Client: What is the target?

Consultant: A bacterial DUF5615 domain-containing protein. The site spans helical residues, a short stretch of strand and a neighbouring loop.

Client: The target sequence is: MQFLLDSCISSFAVRDLRSANYNALWIPEGGEDPGDEVIMRRALDENLILVTADKDFGELIFIYNKPHPAIIRLVDIPAKDQGKILLRLIEKHKDILEKKVIITVDRYRVRIRINE

The starting antibody Fv, numbered sequentially along each chain, is: VH: EVQLQQSGPELVQPGASVKISCKTSGYTFTYFAIHWVKQSHGKSLEWIGGIYTSTGKTSYKQSFKDKATLTVDKSSSTAYMELNSLTSEDSAVYYCATIAFQYWGQGTLVTVSA VL: DILLTQSPAILSVSPGERVSFSCRASQSVENILHWFQQRINGSPRLLIEYTDLLQSGIPSRFSGSGSGTDFTLTINSVESEDIADYYCQQSGSFLTTFGSGTKLEIK

Co-folded model of the target and the binder:
């Protein structure tokens, strides 16, 4: 299980995931942000779970019915809490993260959508 | 295995230019920037600049903007640094590094003779 | 630019002693502070990422701590192979910078 973290995800989340022995790739470490379409293609082709804080990301997928990777969206989560929430979410939902799922997490709840 | 192989030592005269190569293997070249670092004898590490291998876009420390030029050749997975108008102050070991400084080349000694 | 100041410039200790290297940033770098080792005639080697994340293959006697502007690298029990120069590095702001370095000597 490997993760691709976009530029909106904090360096604290990178540290927390790697400390828990997850393979986490962080876009800012690799170079210039190539844009959402390129990031989604990479995550899909390499079977990576995309982690983003972009509120509008999931809406573009559903409106245009595009192929997508498994996606975790963190909405309004403080930078220092992002990693901790991800680790709990992975532990609880490991089985469904192997599917093309969209998980949205905010301060109040976790929402799960499975596209089949 | 990730490897960065730099070109060999250079002995040059003041006023000349030199071009150092950094050939990479073992990873996807276009996914990671290449950074260049200077180390004068007995002195600390000094970041020169970096190049985004996918676009060729560069970023330089201000003091090196008129000294160094960074380029890449995607087809050979090779990065280059050219140093111009060499003086004795440019005598140093020069390193390339990639994947957030996890992997470094072996260094290239540049000696500017008086 | 963010200035990284390492102190002292030279640490001279006996084998088995605990040693600490200090790195101070001129402004906050959050946790984006990394540590490197450079043995004589060698390339720099990444020891610790993001303040305290020990890299694979690095002995557990190495550890990092700190936050914001004040960071510490610690060797719990110094061994002769630890003779090297040690550098901190930040990449949390515009341009990456290296600290001035601390040389570790064994008495």
């Amino acid at each position: 299980m490997q993760f691709l973290l976009d530029s909106c995800i904090s360096s604290f989340a990178v540290r927390d995931l790697r400390s828990a022995n997850y393979n986490a790739l962080w876009i800012p470490e690799g170079g210039e942000d190539p844009g959402d379409e390129v990031i989604m293609r990479r995550a899909l082709d390499e079977n990576l779970i995309l982690v983003t804080a972009d509120k509008d990301f999931g809406e573009l997928i559903f409106i245009y019915n595009k192929p997508h990777p498994a996606i975790i969206r963190l909405v309004d989560i403080p930078a220092k809490d992002q990693g901790k929430i991800l680790l709990r979410l992975i532990e609880k939902h490991k089985d469904i993260l192997e599917k093309k799922v969209i998980i949205t997490v905010d301060r109040y709840r976790v929402r799960i959508r499975i596209n089949e | 295995e990730v490897q960065l192989q730099q070109s060999g030592p250079e002995l040059v005269q003041p006023g000349a230019s030199v071009k150092i190569s950094c050939k990479t293997s073992g990873y996807t070249f276009t996914y990671f920037a290449i950074h260049w670092v200077k180390q004068s004898h007995g002195k600390s590490l000094e970041w020169i600049g970096g190049i985004y291998t996918s676009t060729g876009k560069t970023s330089y420390k201000q003091s090196f903007k008129d000294k160094a030029t960074l380029t890449v050749d995607k087809s050979s997975s090779t990065a280059y640094m050219e140093l111009n108008s060499l003086t004795s102050e440019d005598s140093a070991v020069y390193y390339c590094a990639t994947i957030a400084f996890q992997y470094w080349g072996q260094g290239t000694l540049v000696t500017v003779s008086a | 630019d963010i200035l990284l100041t390492q102190s002292p410039a030279i640490l001279s200790v006996s084998p088995g002693e605990r040693v600490s290297f200090s790195c101070r940033a001129s402004q906050s770098v959050e946790n984006i502070l990394h540590w490197f080792q450079q043995r004589i005639n060698g390339s720099p080697r990444l020891l610790i990422e993001y303040t305290d994340l020990l890299q694979s293959g690095i002995p557990s006697r190495f550890s990092g701590s700190g936050s914001g502007t004040d960071f510490t690298l610690t060797i719990n029990s110094v061994e002769s192979e630890d003779i090297a120069d040690y550098y901190c590095q930040q990449s949390g702001s515009f341009l990456t910078t290296f600290g001035s370095g601390t040389k570790l000597e064994i008495k």

Consultant: Every structure and verdict here is computed, not measured.

Client: Is light-chain Y50→D likely to hurt the interaction? This CDR-L2 tyrosine packs against target S11, V14, R15 and W26 and hydrogen-bonds to E29.

Consultant: Yes, the trial predicts severe harm, with no reliable pose. Aspartate probably cannot replace the ring's broad packing, and it brings negative charge near target E29.

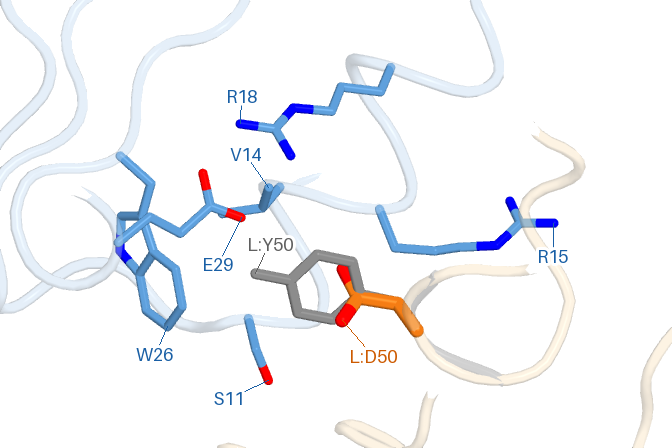
Light-chain Y50→D overlaid on the earlier pose near target R15, W26 and E29, with the old side chain gray, the new orange and target residues blue. Each close-up shows one of several predicted models, with close polar atoms joined by dashes; a bond that most other predictions lack is treated as absent in the text.

Client: Would light-chain E49→K/D52→Y be expected to bind better or worse? Framework E49 salt-bridges target R18 but sits near E29; D52 salt-bridges R15.

Consultant: Far worse, by prediction, and no dependable pose emerges. Removing both acids that face these arginines is the likely cause, though their shares cannot be separated.

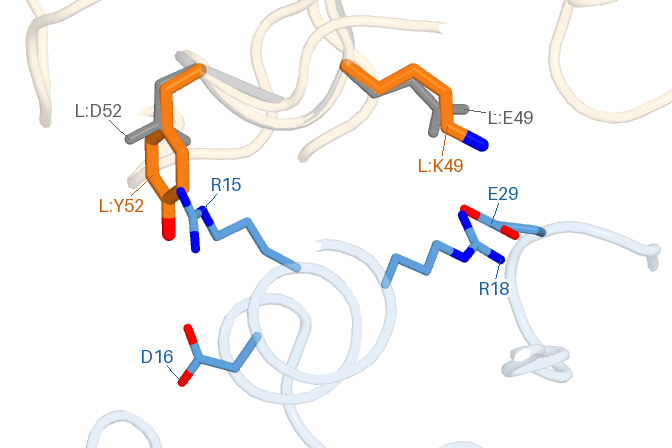
Light-chain E49→K/D52→Y overlaid on the earlier pose near target R15, R18 and E29.

Client: Is heavy-chain Q102→R predicted to bind more tightly? This CDR-H3 glutamine has no consistent target contact.

Consultant: Yes, modelled binding is tighter, so it becomes the current lead. The arginine forms a salt bridge with target E29, which apparently outweighs its closeness to the positive R18.

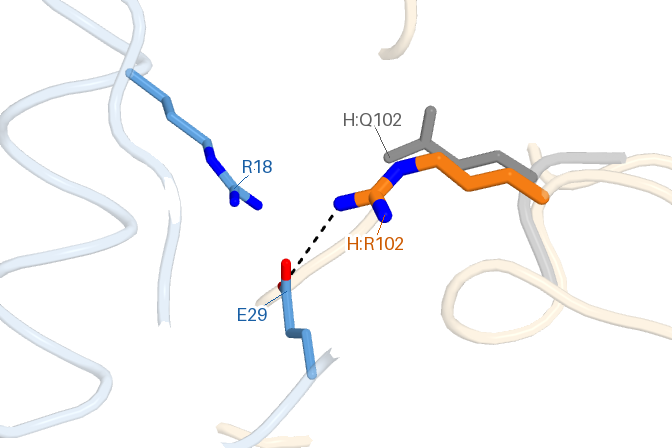
Heavy-chain Q102→R with target R18 and E29.

Client: Is heavy-chain Y31→S/F32→H modelled as a poorer binder? In CDR-H1, Y31 rests on target R42 and F32 on G30.

Consultant: No, it is predicted to be equivalent, and the current lead stays. Serine only grazes target R42 and E46, and histidine makes no lasting contact. Light-chain N31 gains a hydrogen bond to the backbone of target S11, which may compensate.

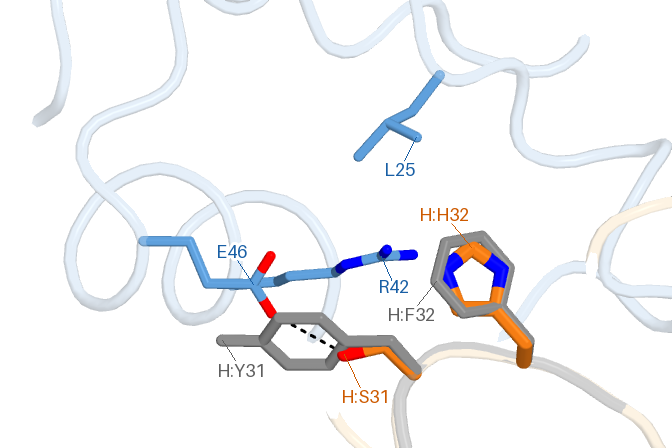
Heavy-chain Y31→S/F32→H near target L25, R42 and E46, with the old binder overlaid on the new pose.

Client: What does heavy-chain F32→Y alone do to complex formation, at that contact with target G30?

Consultant: Complex formation is predicted to be favoured, and the change is kept. The ring still lies on G30, so the contacts don't explain the gain, although the added hydroxyl could suit nearby target R42.

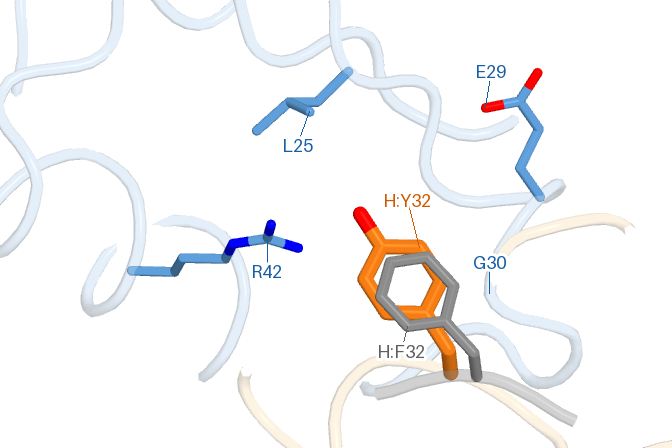
Heavy-chain F32→Y with target E29, G30 and R42.

Client: Might heavy-chain A33→T with light-chain I32→R hurt? A33 shares a backbone hydrogen bond with target G30, and I32 packs on S11.

Consultant: No, the prediction is that they help, and both join the current lead. Threonine keeps that bond and adds a side-chain bond to G30's backbone, while arginine covers target W26 as well as S11. Heavy-chain Y52 shifts from target G31 to G30, and heavy-chain K57 gains packing and a salt bridge with E32. Either change, or both, could be responsible.

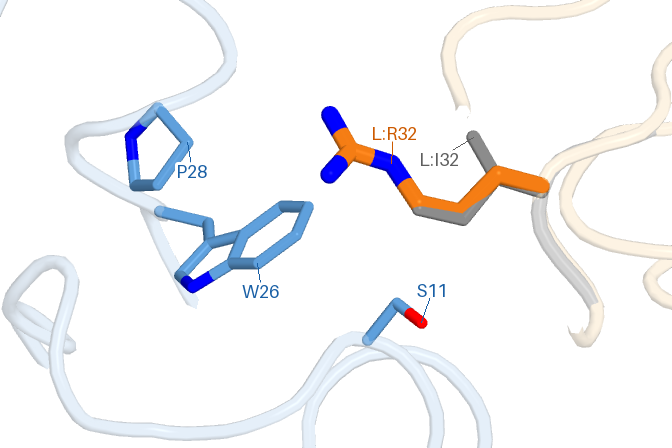
Light-chain I32→R with target S11, W26 and P28.

Client: Would light-chain F94→L be predicted to bind better or worse? This CDR-L3 residue just brushes target G31 and E32.

Consultant: Neither; predicted binding is about the same, so it is not adopted. Leucine makes no persistent contact, suggesting the ring contributes little.

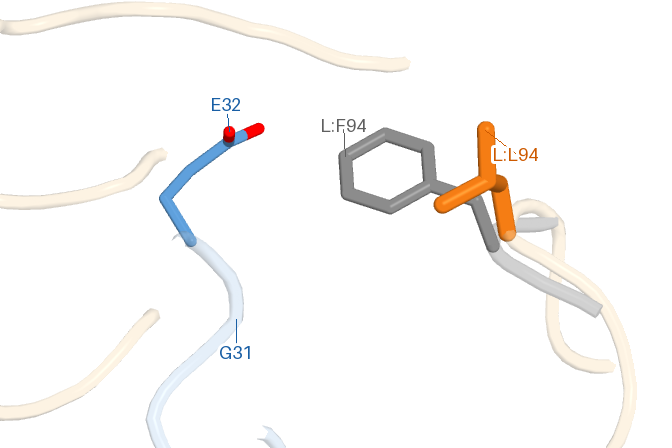
Light-chain F94→L near target G31 and E32.

Client: Is light-chain N31→V expected to bind more tightly? This CDR-L1 asparagine hydrogen-bonds to target S11's side chain and backbone, and packs against S11 and F12.

Consultant: No, computed binding is far weaker. Valine touches target S11, F12 and R15, but its side chain cannot hydrogen-bond. Light-chain E30 picks up a bond to S11, and light-chain Y50 and L53 add packing, yet these apparently cannot replace the amide's paired bonds.

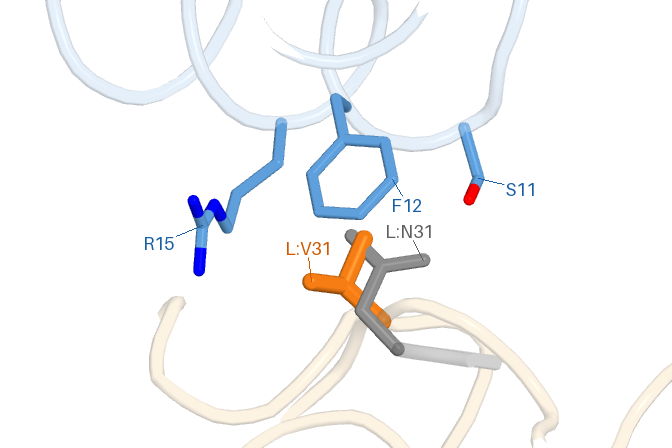
Light-chain N31→V with target S11, F12 and R15.

Client: Is light-chain F94→H predicted to be a poorer binder, given phenylalanine's faint contact with target G31 and E32?

Consultant: No, its computed binding is equivalent, and the current lead stands. The more polar ring finds no steady partner, probably because this position lies at the fringe.

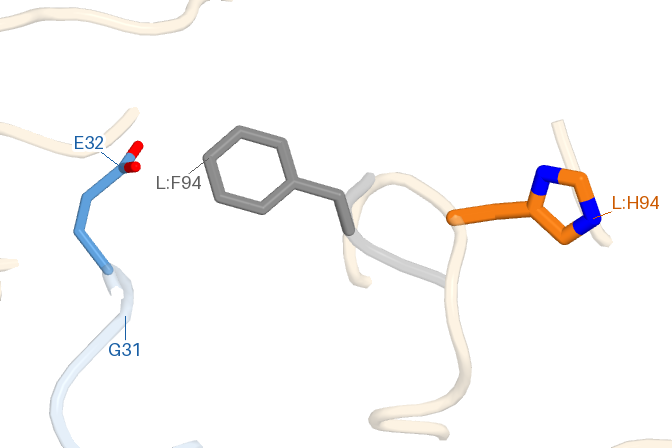
Light-chain F94→H near target G31 and E32.

Client: How does light-chain Y50→H affect complex formation? It puts another ring where tyrosine meets target S11, V14, R15, W26 and E29.

Consultant: It is predicted to be strongly disfavoured. Histidine retains only the packing on R15, and heavy-chain Y32 loses touch with target G30. The smaller ring seems unable to span the helix and strand or reach E29.

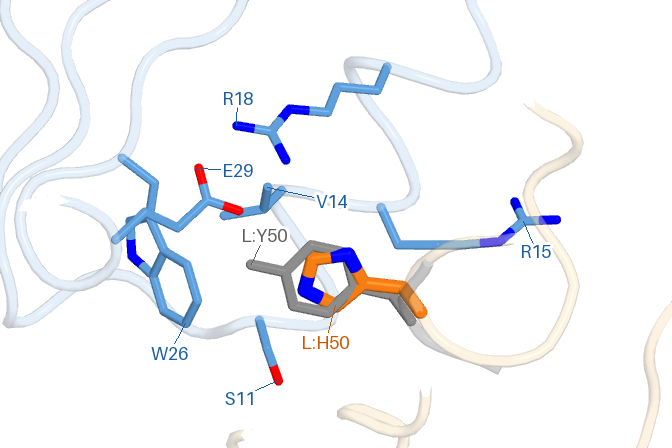
Light-chain Y50→H with target V14, R15, W26 and E29.

Client: Is heavy-chain Y31→A/Y32→I likely to hurt? Y31 packs on target R42 and hydrogen-bonds to E46; Y32 now bonds to R42 besides lying on G30.

Consultant: Yes, the predicted loss is large. Neither replacement holds a contact, and heavy-chain T33 loses its backbone-to-backbone bond with target G30. Serine and histidine are tolerated here in an earlier design, so the trouble may be losing all polar groups, or disturbing the loop's fit. Neither change can be singled out.

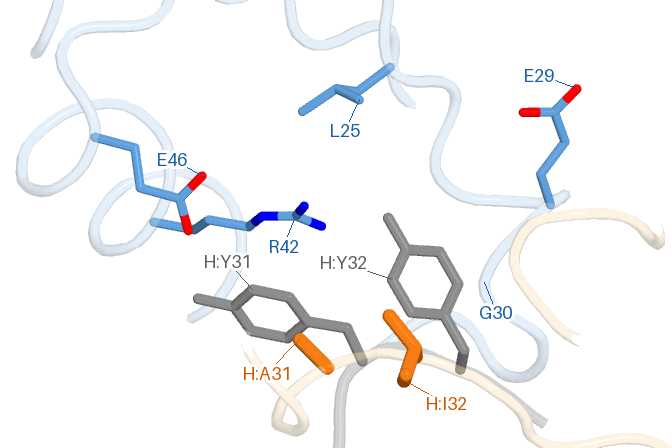
Heavy-chain Y31→A/Y32→I with target G30, R42 and E46.

Client: Would light-chain Y50→S be expected to bind better or worse? It keeps a hydroxyl where tyrosine bonds to target E29 and packs across the helix and W26.

Consultant: Much worse, the model says, with no trustworthy pose. Serine is presumably too short for either job.

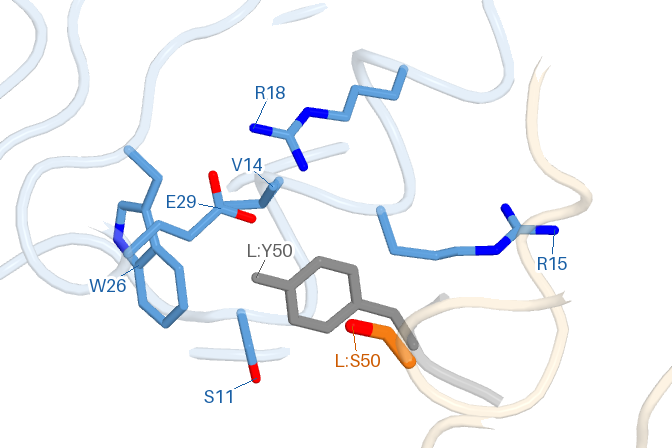
Light-chain Y50→S overlaid on the earlier pose near target V14, R15, W26 and E29.

Client: Is light-chain Y50→T/F94→L predicted to bind more tightly? That alters both the tyrosine's broad contact and the slight one with target G31 and E32.

Consultant: No, predicted binding is far weaker, and the pose is uncertain. Since F94→L alone is neutral, the likely cause is threonine failing to fill the tyrosine's space.

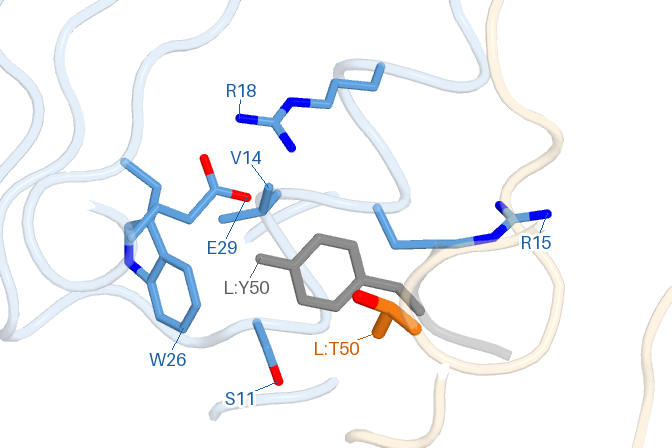
Light-chain Y50→T overlaid on the earlier pose near target V14, R15, W26 and E29.

Client: Is light-chain D52→K modelled as a poorer binder? This CDR-L2 aspartate pairs with target R15.

Consultant: Yes, much poorer by prediction, with no convincing pose. Lysine probably turns attraction into repulsion. Together with the earlier trial containing D52→Y, this suggests R15 needs its acidic partner.

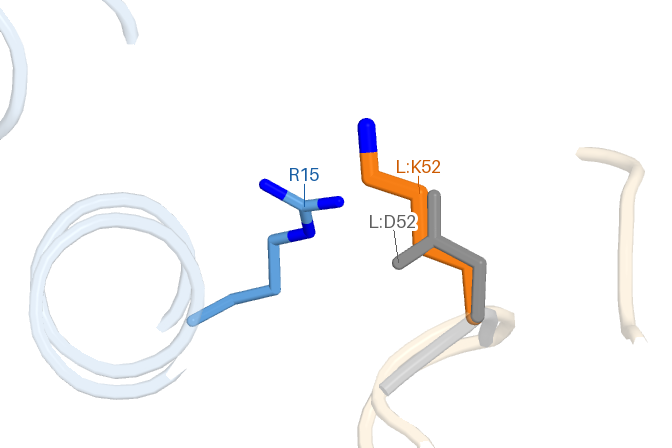
Light-chain D52→K overlaid on the earlier pose near target R15.

Client: What does light-chain F94→S do to complex formation, replacing the ring that skims target G31 and E32?

Consultant: It is predicted to leave it essentially unaffected, so the current lead remains. Serine has no regular contact; side-chain size seems to matter little here.

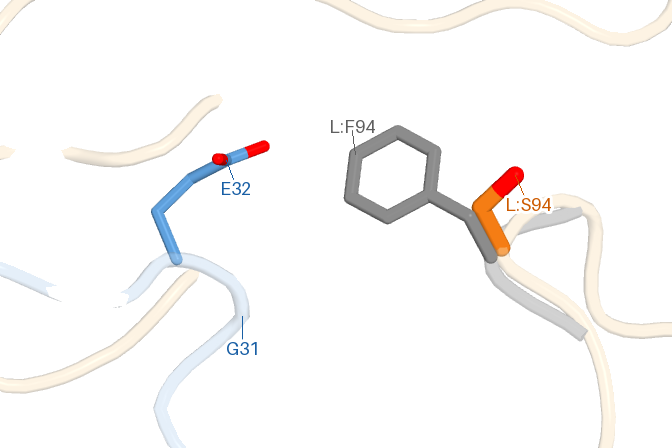
Light-chain F94→S near target G31 and E32.

Client: Which design is best overall?

Consultant: The one carrying heavy-chain F32→Y/A33→T/Q102→R and light-chain I32→R. It is predicted to bind far better than the start, with a confidently modelled interface: VH: EVQLQQSGPELVQPGASVKISCKTSGYTFTYYTIHWVKQSHGKSLEWIGGIYTSTGKTSYKQSFKDKATLTVDKSSSTAYMELNSLTSEDSAVYYCATIAFRYWGQGTLVTVSA VL: DILLTQSPAILSVSPGERVSFSCRASQSVENRLHWFQQRINGSPRLLIEYTDLLQSGIPSRFSGSGSGTDFTLTINSVESEDIADYYCQQSGSFLTTFGSGTKLEIK

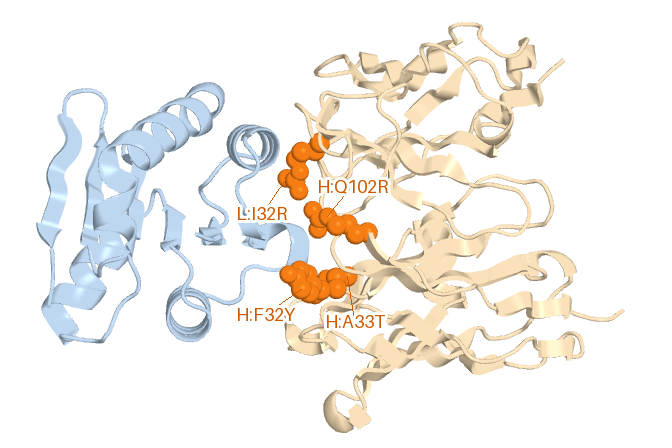
The final complex, with the target pale blue, the binder pale orange and side chains differing from the start as orange spheres.

Client: So what does this target want from a binder?

Consultant: On the light chain, the predictions favour tyrosine at 50, spanning target S11, V14, R15 and W26 and bonding to E29. They also favour asparagine at 31 for hydrogen bonds to S11, and aspartate at 52 opposite R15. Light-chain E49 pairs with target R18, though it is never changed alone.

On the heavy chain, they favour arginine at 102 against target E29 and tyrosine at 32 by G30 and R42, with Y31 reaching R42 and E46 and K57 pairing with E32. Heavy-chain T33 and light-chain R32 are supported as a pair, engaging target G30's backbone and W26 respectively.

Light-chain 94 tolerates leucine, histidine or serine without predicted gain. The predictions argue against shrinking light-chain Y50, making light-chain N31 nonpolar, removing the acid facing target R15, or replacing both heavy-chain Y31 and Y32 with aliphatic side chains.